# Nanobody interface with a Heliomicrobium carrier domain

The target is a carrier domain-containing protein from Heliomicrobium, possibly a single domain of it. The site is mostly helical and rich in acidic side chains, interspersed with glutamines and valines.

Target sequence: MQVERDRIVALIMDVLADVVEDEALPEGFPPKTDWNEQIKIFGRDGLLDSVGLVTLIVDVEQQVEEQTGRSIVLADERAMSQKQSPFQTIGTLADYVMTLF

Starting nanobody: QVQLVESGGGVVQTGDSLMLSCTVSGHSVSEYSYGWFRQTPRKQREFVAAITRIRDVPIYGNSVKGRFTVSRDNAKNMVYLRMNSLKPEDTAVYFCAVKNPESARLRRADSYDYWGQGTQVTVSS

Here is the predicted structure of the unmutated complex.
Amino acid sequence: MQVERDRIVALIMDVLADVVEDEALPEGFPPKTDWNEQIKIFGRDGLLDSVGLVTLIVDVEQQVEEQTGRSIVLADERAMSQKQSPFQTIGTLADYVMTLF
Amino acid sequence: QVQLVESGGGVVQTGDSLMLSCTVSGHSVSEYSYGWFRQTPRKQREFVAAITRIRDVPIYGNSVKGRFTVSRDNAKNMVYLRMNSLKPEDTAVYFCAVKNPESARLRRADSYDYWGQGTQVTVSS
């Protein structure tokens, strides 16, 4: 059974919202109802600091396996060697996840 | 039919430890992720901890990290919450709950389908 990219985008968006569930969003950051795949996760103007990013990574790995049966690893040397960080936006992370299937 | 029954609540002093148990029936505890939530009369249910189905990864709310430990015993069909270094602000009714497998969200109460009746924990100063 094929895993669709739109499903992975939605999954990542839900996990990101969950990670910051009890936090006020930075001033000027889009409200959760307006989020799309261009939302910045980590780095310049990103929503998460390094602790938050680790949390997101663990949760995405868990939820991808739970919902698709596919075991993936995001926190490794391959992810760090990408020309562009896969953790920049929801979209770049979804694209990277899709390469691991 | 899934049923969850919490036990182990009680009245303790600041600094004490307490272990809550969640007895699961109707399903194998190994088939799901589980969460612990707590509630006081004036607030919404607060996420405390969760344990994932896959590889038993523990996840904690910020207010309890470092003090609480969640675990599961598949043979006894039970989920546990060990609470160390208890404080008066930990006073609440504690609930265990079964996560909806289709939700990617672990920290929201509405991601959980079945709930126990709760057990009261009271921490006096």
């Amino acid at each position: 059974m094929q895993v669709e990219r739109d499903r992975i985008v939605a999954l990542i968006m839900d996990v990101l919202a969950d990670v910051v569930e009890d936090e006020a969003l930075p001033e000027g950051f889009p409200p959760k109802t307006d989020w799309n795949e261009q939302i910045k996760i980590f780095g310049r103007d990103g929503l998460l600091d390094s602790v938050g990013l680790v949390t997101l990574i663990v949760d995405v790995e868990q939820q991808v396996e739970e919902q698709t049966g596919r075991s993936i690893v995001l926190a490794d040397e391959r992810a760090m060697s990408q020309k562009q960080s896969p953790f920049q936006t929801i979209g770049t992370l979804a694209d990277y996840v899709m390469t691991l299937f | 039919q899934v049923q969850l029954v919490e036990s182990g609540g009680g009245v303790v002093q600041t600094g004490d430890s307490l272990m809550l148990s969640c007895t699961v029936s109707g399903h194998s505890v190994s088939e799901y992720s589980y969460g612990w939530f707590r509630q006081t009369p004036r607030k919404q249910r607060e996420f405390v901890a969760a344990i994932t189905r896959i590889r038993d990864v523990p996840i904690y709310g910020n207010s309890v990290k470092g003090r609480f430990t969640v675990s599961r015993d598949n043979a006894k069909n039970m989920v546990y919450l060990r609470m160390n270094s208890l404080k008066p602000e930990d006073t609440a009714v504690y609930f265990c709950a079964v996560k909806n497998p289709e939700s990617a969200r672990l920290r929201r109460a509405d991601s959980y389908d079945y709930w126990g009746q709760g057990t009261q924990v009271t921490v006096s100063s």

Nothing here is measured: structures and binding effects alike are computed predictions. Numbering is sequential along each chain, with no antibody scheme. Every change is in the nanobody, and each mutant is compared with its parent, the best design so far.

## CDR3 and the acidic patch around target D18

R107N replaces an arginine that forms salt bridges with target D18 and D59 and a backbone hydrogen bond with D18. The mutant is predicted to bind far worse. It has no reliable pose, but losing a positive charge between acidic residues is a plausible cause.

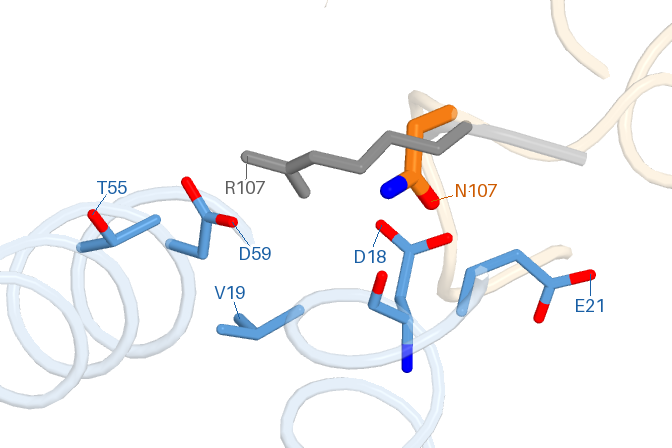
R107N overlaid on the parent's pose, with the old side chain gray, the new one orange, and target residues including D18 and D59 blue. Dashes in these pictures mark polar contacts in a single prediction; the text counts only contacts that most of the models share.

S33N+L106H+R107V changes the same arginine, a serine grazing target E66, and a leucine with a backbone hydrogen bond to target D18. The predicted effect is strongly negative. No dependable pose emerges, and losing the arginine may be explanation enough.

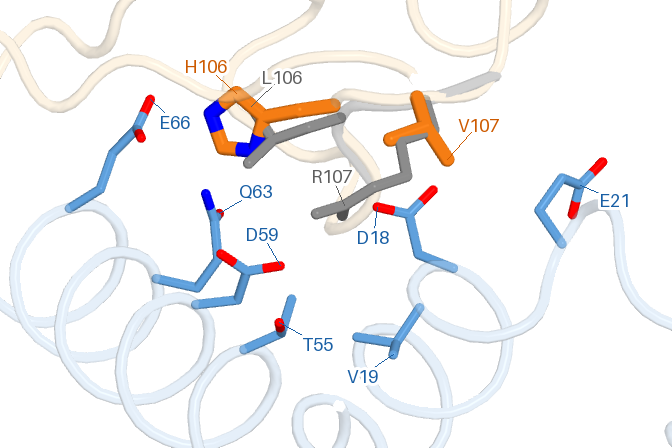
L106H and R107V overlaid on the parent's pose, near target D18, D59 and Q63.

In S33F+S103A+R107Y, the added position is S103, which lightly touches target Q63 and Q67. The changes are predicted to destabilize the complex severely. The nanobody again cannot be placed with confidence, consistent with a ring being no substitute for charge at 107.

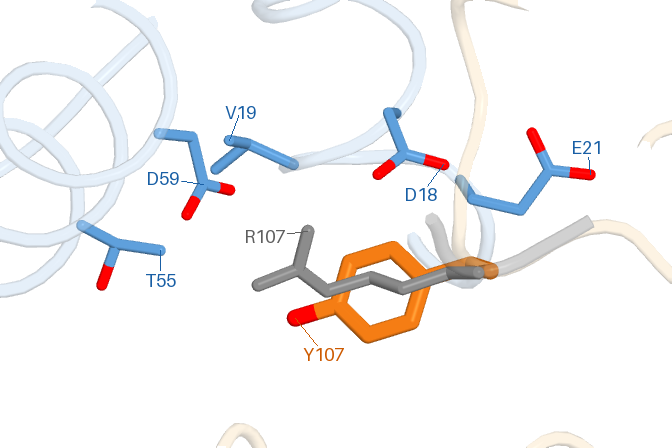
R107Y overlaid on the parent's pose, near target D18, E21 and D59.

L106T changes only the leucine, whose link to target D18 is a backbone hydrogen bond. This mutant is predicted to bind better and becomes the parent. That bond persists, while nanobody R53 gains a salt bridge to target E66, and nanobody R105 loses its bridge to target D18 and hydrogen bond to A17. These contacts do not clearly explain the gain.

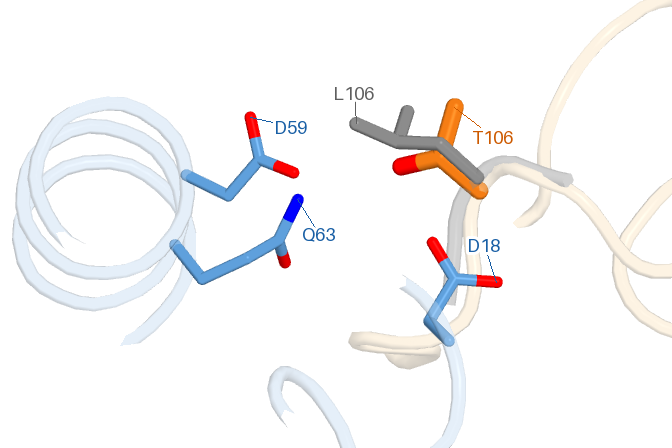
L106T with target D18, D59 and Q63.

## The CDR loops along the helix bearing target Q62

I54W+K99Q+S103N replaces an isoleucine that rests against target E65 and E66 and has a backbone hydrogen bond to Q62, plus two residues skimming target Q63. Predicted binding is much worse. The nanobody adopts a different pose, with W54 on target V73, perhaps because tryptophan fits the original position poorly.

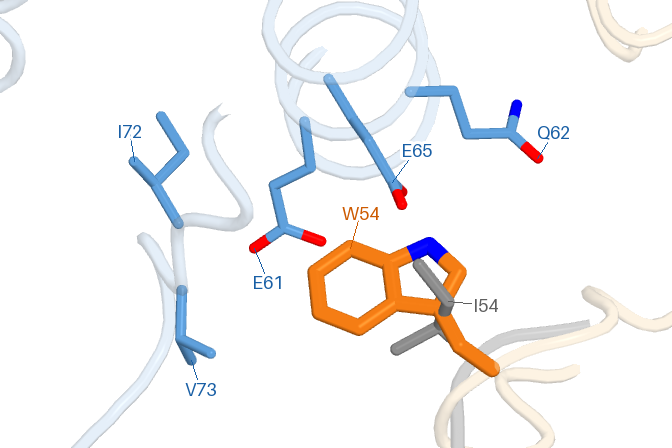
I54W near target Q62, E65 and V73, with the parent overlaid on the new pose.

I54L+A104V+R105G alters that isoleucine, an alanine against target Q63, and an arginine that lies over target D14 and D18 and pairs with E21. The set is predicted to destabilize the complex greatly. The new valine reaches target D14 and V15, but the glycine makes little contact, and nanobody R108 also loses its bridge to E21. The lost charge pairs probably outweigh the added packing.

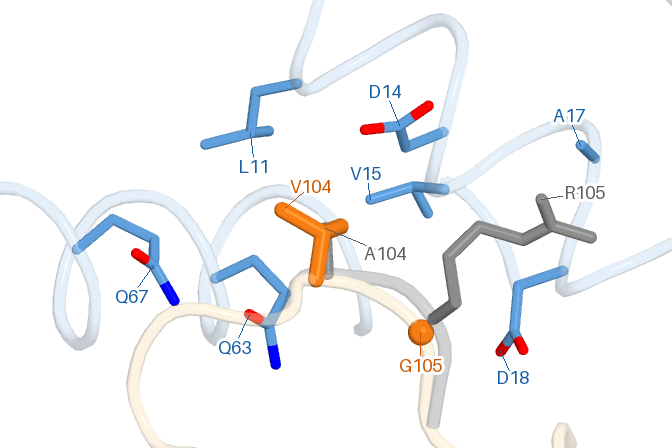
A104V and R105G with target D14, V15, D18 and Q63.

V57T puts a hydroxyl on a side chain that sits against target Q62. The predicted effect is negative. Threonine holds no steady contact, and the links from nanobody R53 to target E66 and nanobody I54 to target Q62 disappear. Since the shape barely changes, the added polarity is the likely cause.

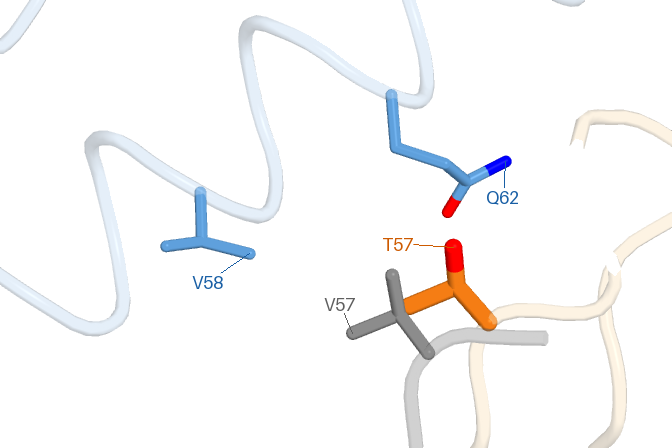
V57T with target V58 and Q62.

V57Y+I59H+E102H replaces the same valine and two residues that only brush target D59 and Q67, respectively. The combination is predicted to stabilize the complex and becomes the parent. The tyrosine covers target V54, T55 and V58 and hydrogen-bonds to T55. Nanobody H59 hydrogen-bonds to target D59, and H102 has a backbone bond to target Q67. Covering the valines plausibly helps, though no single change can be credited.

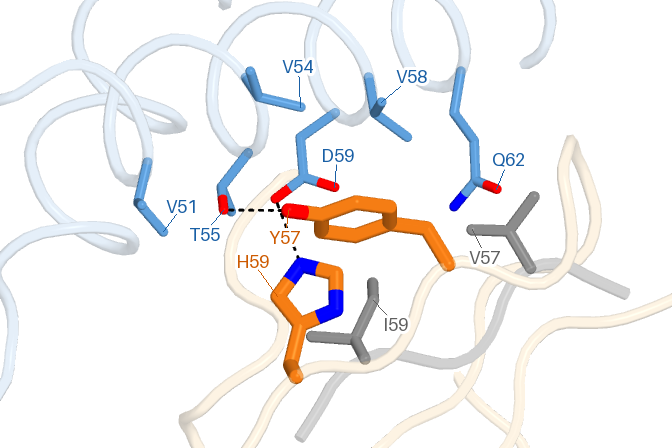
V57Y and I59H with target V54, T55, V58 and D59.

## The charged flanks and the valine patch

I54V+Y57S+R107W changes the isoleucine on target Q62 and E65, the new tyrosine, and R107, which now lies against target D18 and E21 and pairs with D22. The mutant is predicted to bind far worse. No trustworthy pose is found, possibly because the ring at 57 and the charge at 107 go together.

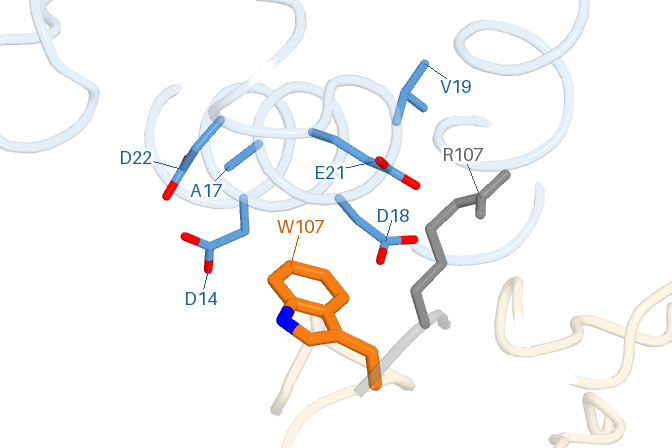
R107W with target D18, E21 and D22.

K99L+P101V+R108Y replaces a lysine grazing target Q63, a proline on target E66 with a backbone bond to Q63, and an arginine paired with target E21. The predicted effect is large and negative. The tyrosine still hydrogen-bonds to E21, but the valine makes only glancing contact. Losing the salt bridge, the proline's fit, or both may be responsible.

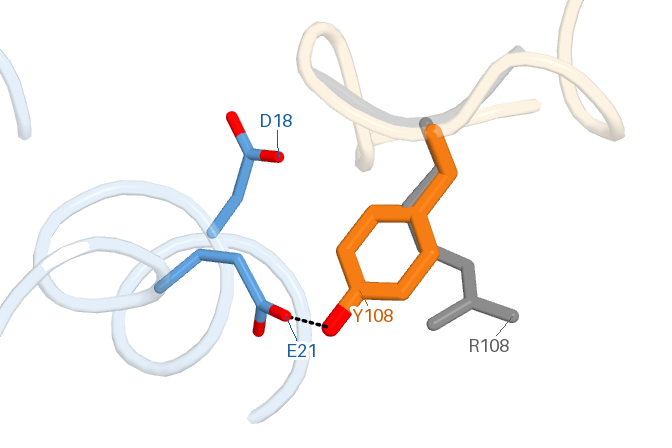
R108Y with target D18 and E21.

R53A+R55K+R107K changes arginines that form salt bridges: R53 with target E65 and E66, R55 with target E61, and R107 with target D22. It is predicted to destabilize the complex. K55 keeps its bridge, whereas A53 and K107 make none, which probably accounts for the decline.

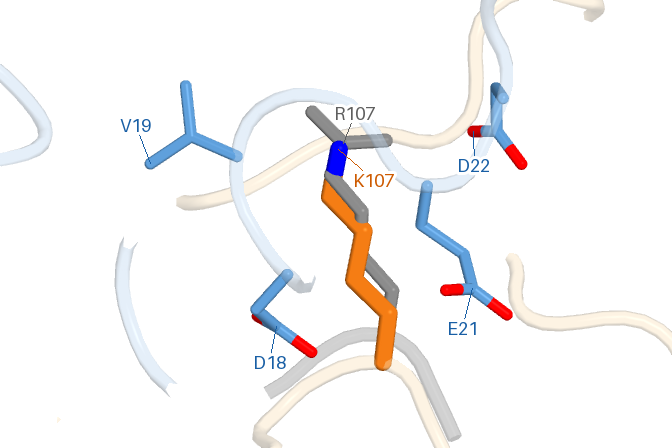
R107K with target D18, E21 and D22.

R53Y+I54N+Y57L alters the CDR2 residues facing target Q62, E65, E66 and the valine patch. Predicted binding is about the same, and the parent stays. Y53 leans on target E66, N54 hydrogen-bonds to target E65, and L57 meets target V58 and Q62. These contacts may offset the lost salt bridges.

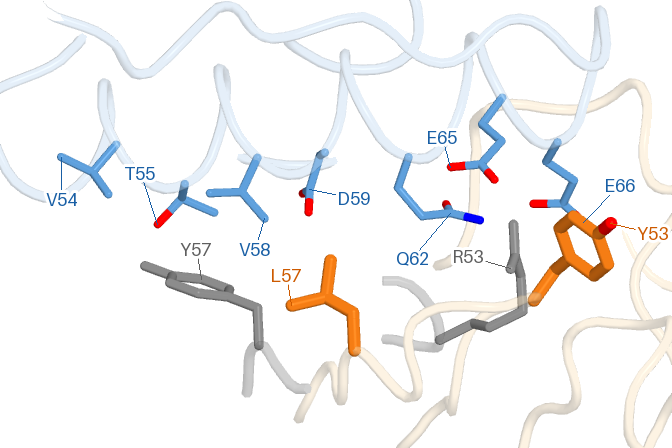
R53Y and Y57L with target V58, Q62, E65 and E66.

R55K+Y57I+R105S changes the arginine on target V58 and E61, the tyrosine on the valine patch, and the arginine spanning target D14, A17, D18 and E21. This mutant is predicted to bind much worse. The pose shifts: K55 pairs with target E65, I57 meets target Q62, and S105 only hydrogen-bonds to target D18. As with glycine, losing a long cation at 105 is a likely contributor.

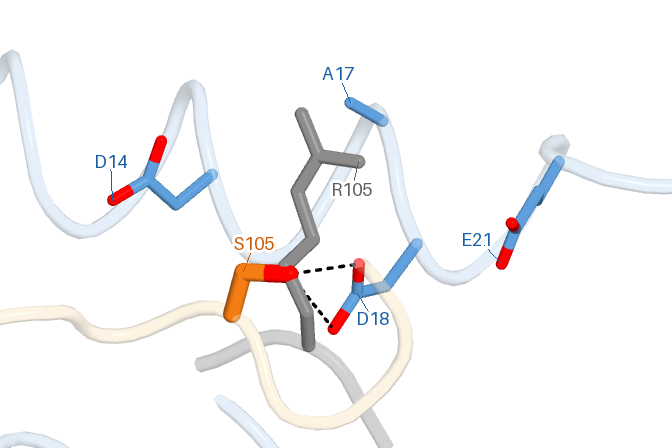
R105S with target D14, A17, D18 and E21.

I54E+R55F+P101F replaces the isoleucine beside target E65, the arginine paired with target E61, and the proline on target E66. The predicted effect is sharply negative. The pose is too uncertain to read, but adding an acid and removing a base probably suits this acidic helix poorly.

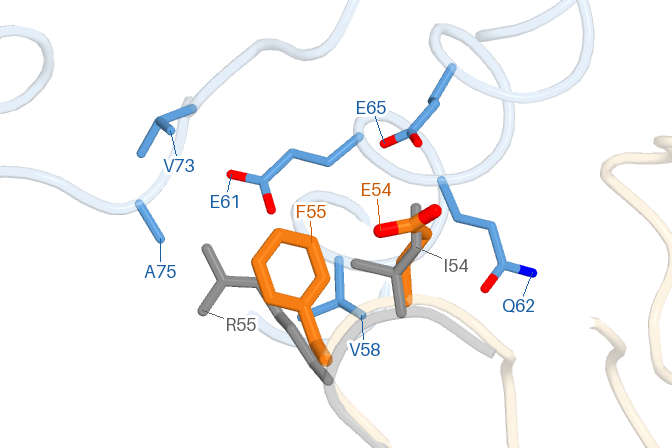
I54E and R55F overlaid on the parent's pose, near target E61, Q62 and E65.

Y57F removes the hydroxyl that hydrogen-bonds to target T55. The predicted effect is roughly neutral, and the parent is kept. Phenylalanine still covers target V54, T55 and V58, suggesting that packing matters more here than the hydrogen bond.

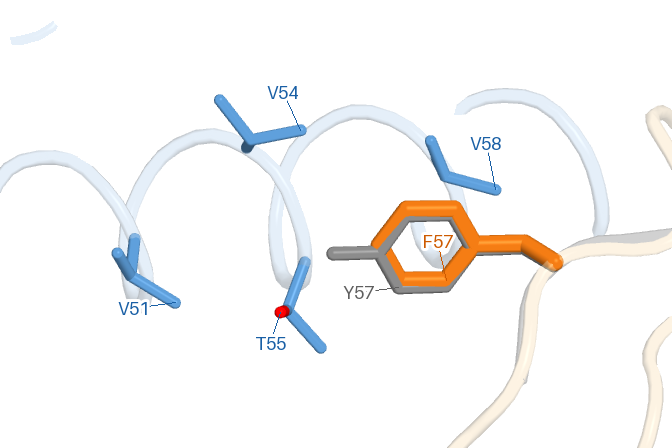
Y57F with target V54, T55 and V58.

## CDR3 and the loop at target E21 and D22

I54Y+R105K+R107K exchanges the isoleucine on target Q62 and E65 and the arginines paired with target E21 and D22. Predicted binding is essentially unchanged, so the parent remains. Y54 hydrogen-bonds to target E61, K105 rests on target D14 and D18 without the E21 bridge, and K107 keeps the bridge to target D22. Lysine seems an adequate substitute in this setting.

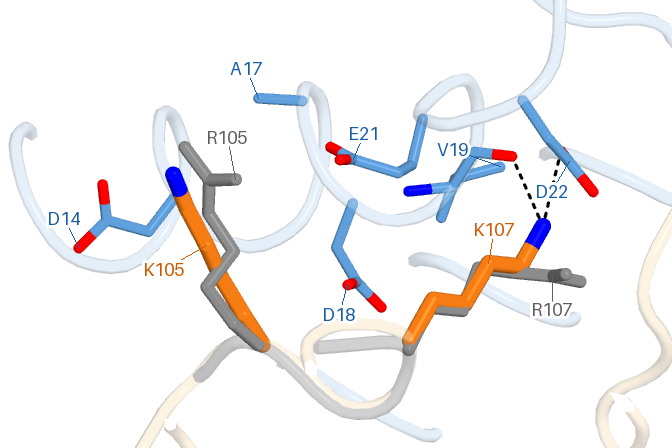
R105K and R107K with target D14, D18, E21 and D22.

R107N, now made in the current parent, replaces the arginine contacting target D18, E21 and D22. It is predicted to destabilize the complex strongly. Asparagine still hydrogen-bonds to D18, but the D22 bridge is gone and the pose shifts, rearranging CDR2 contacts too. The charge at 107 probably helps position the whole nanobody.

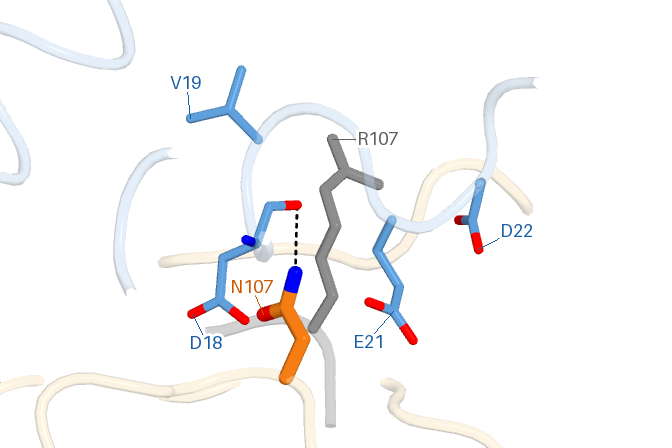
R107N with target D18, V19, E21 and D22.

## The whole interface

The best design carries V57Y+I59H+E102H+L106T. It is predicted to bind far better than the start, with a confidently modelled interface.

Final nanobody: QVQLVESGGGVVQTGDSLMLSCTVSGHSVSEYSYGWFRQTPRKQREFVAAITRIRDYPHYGNSVKGRFTVSRDNAKNMVYLRMNSLKPEDTAVYFCAVKNPHSARTRRADSYDYWGQGTQVTVSS

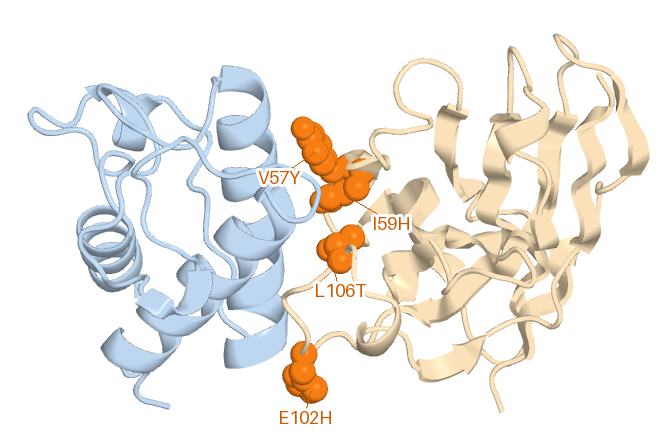
The final complex, with the target pale blue, the nanobody pale orange, and side chains that differ from the start as orange spheres.

The predictions favor long, positive CDR3 side chains facing target D18, E21 and D22. The evidence is clearest at nanobody position 107, while that for 105 and 108 comes from combined changes. Lysine can sometimes serve at 105 and 107, and threonine is preferred to leucine at 106.

In CDR2, they favor a nonpolar surface at 57, where tyrosine and phenylalanine cover target V54 and V58 about equally well. Nanobody H59 and H102 add hydrogen bonds of unseparated value, and R53 and R55 pair with the target's glutamates, although R53 appears replaceable alongside other changes. The predictions argue against a neutral residue at 107 or a small polar one at 57 and, less directly, against short side chains at 105, an acid at 54, or replacing P101.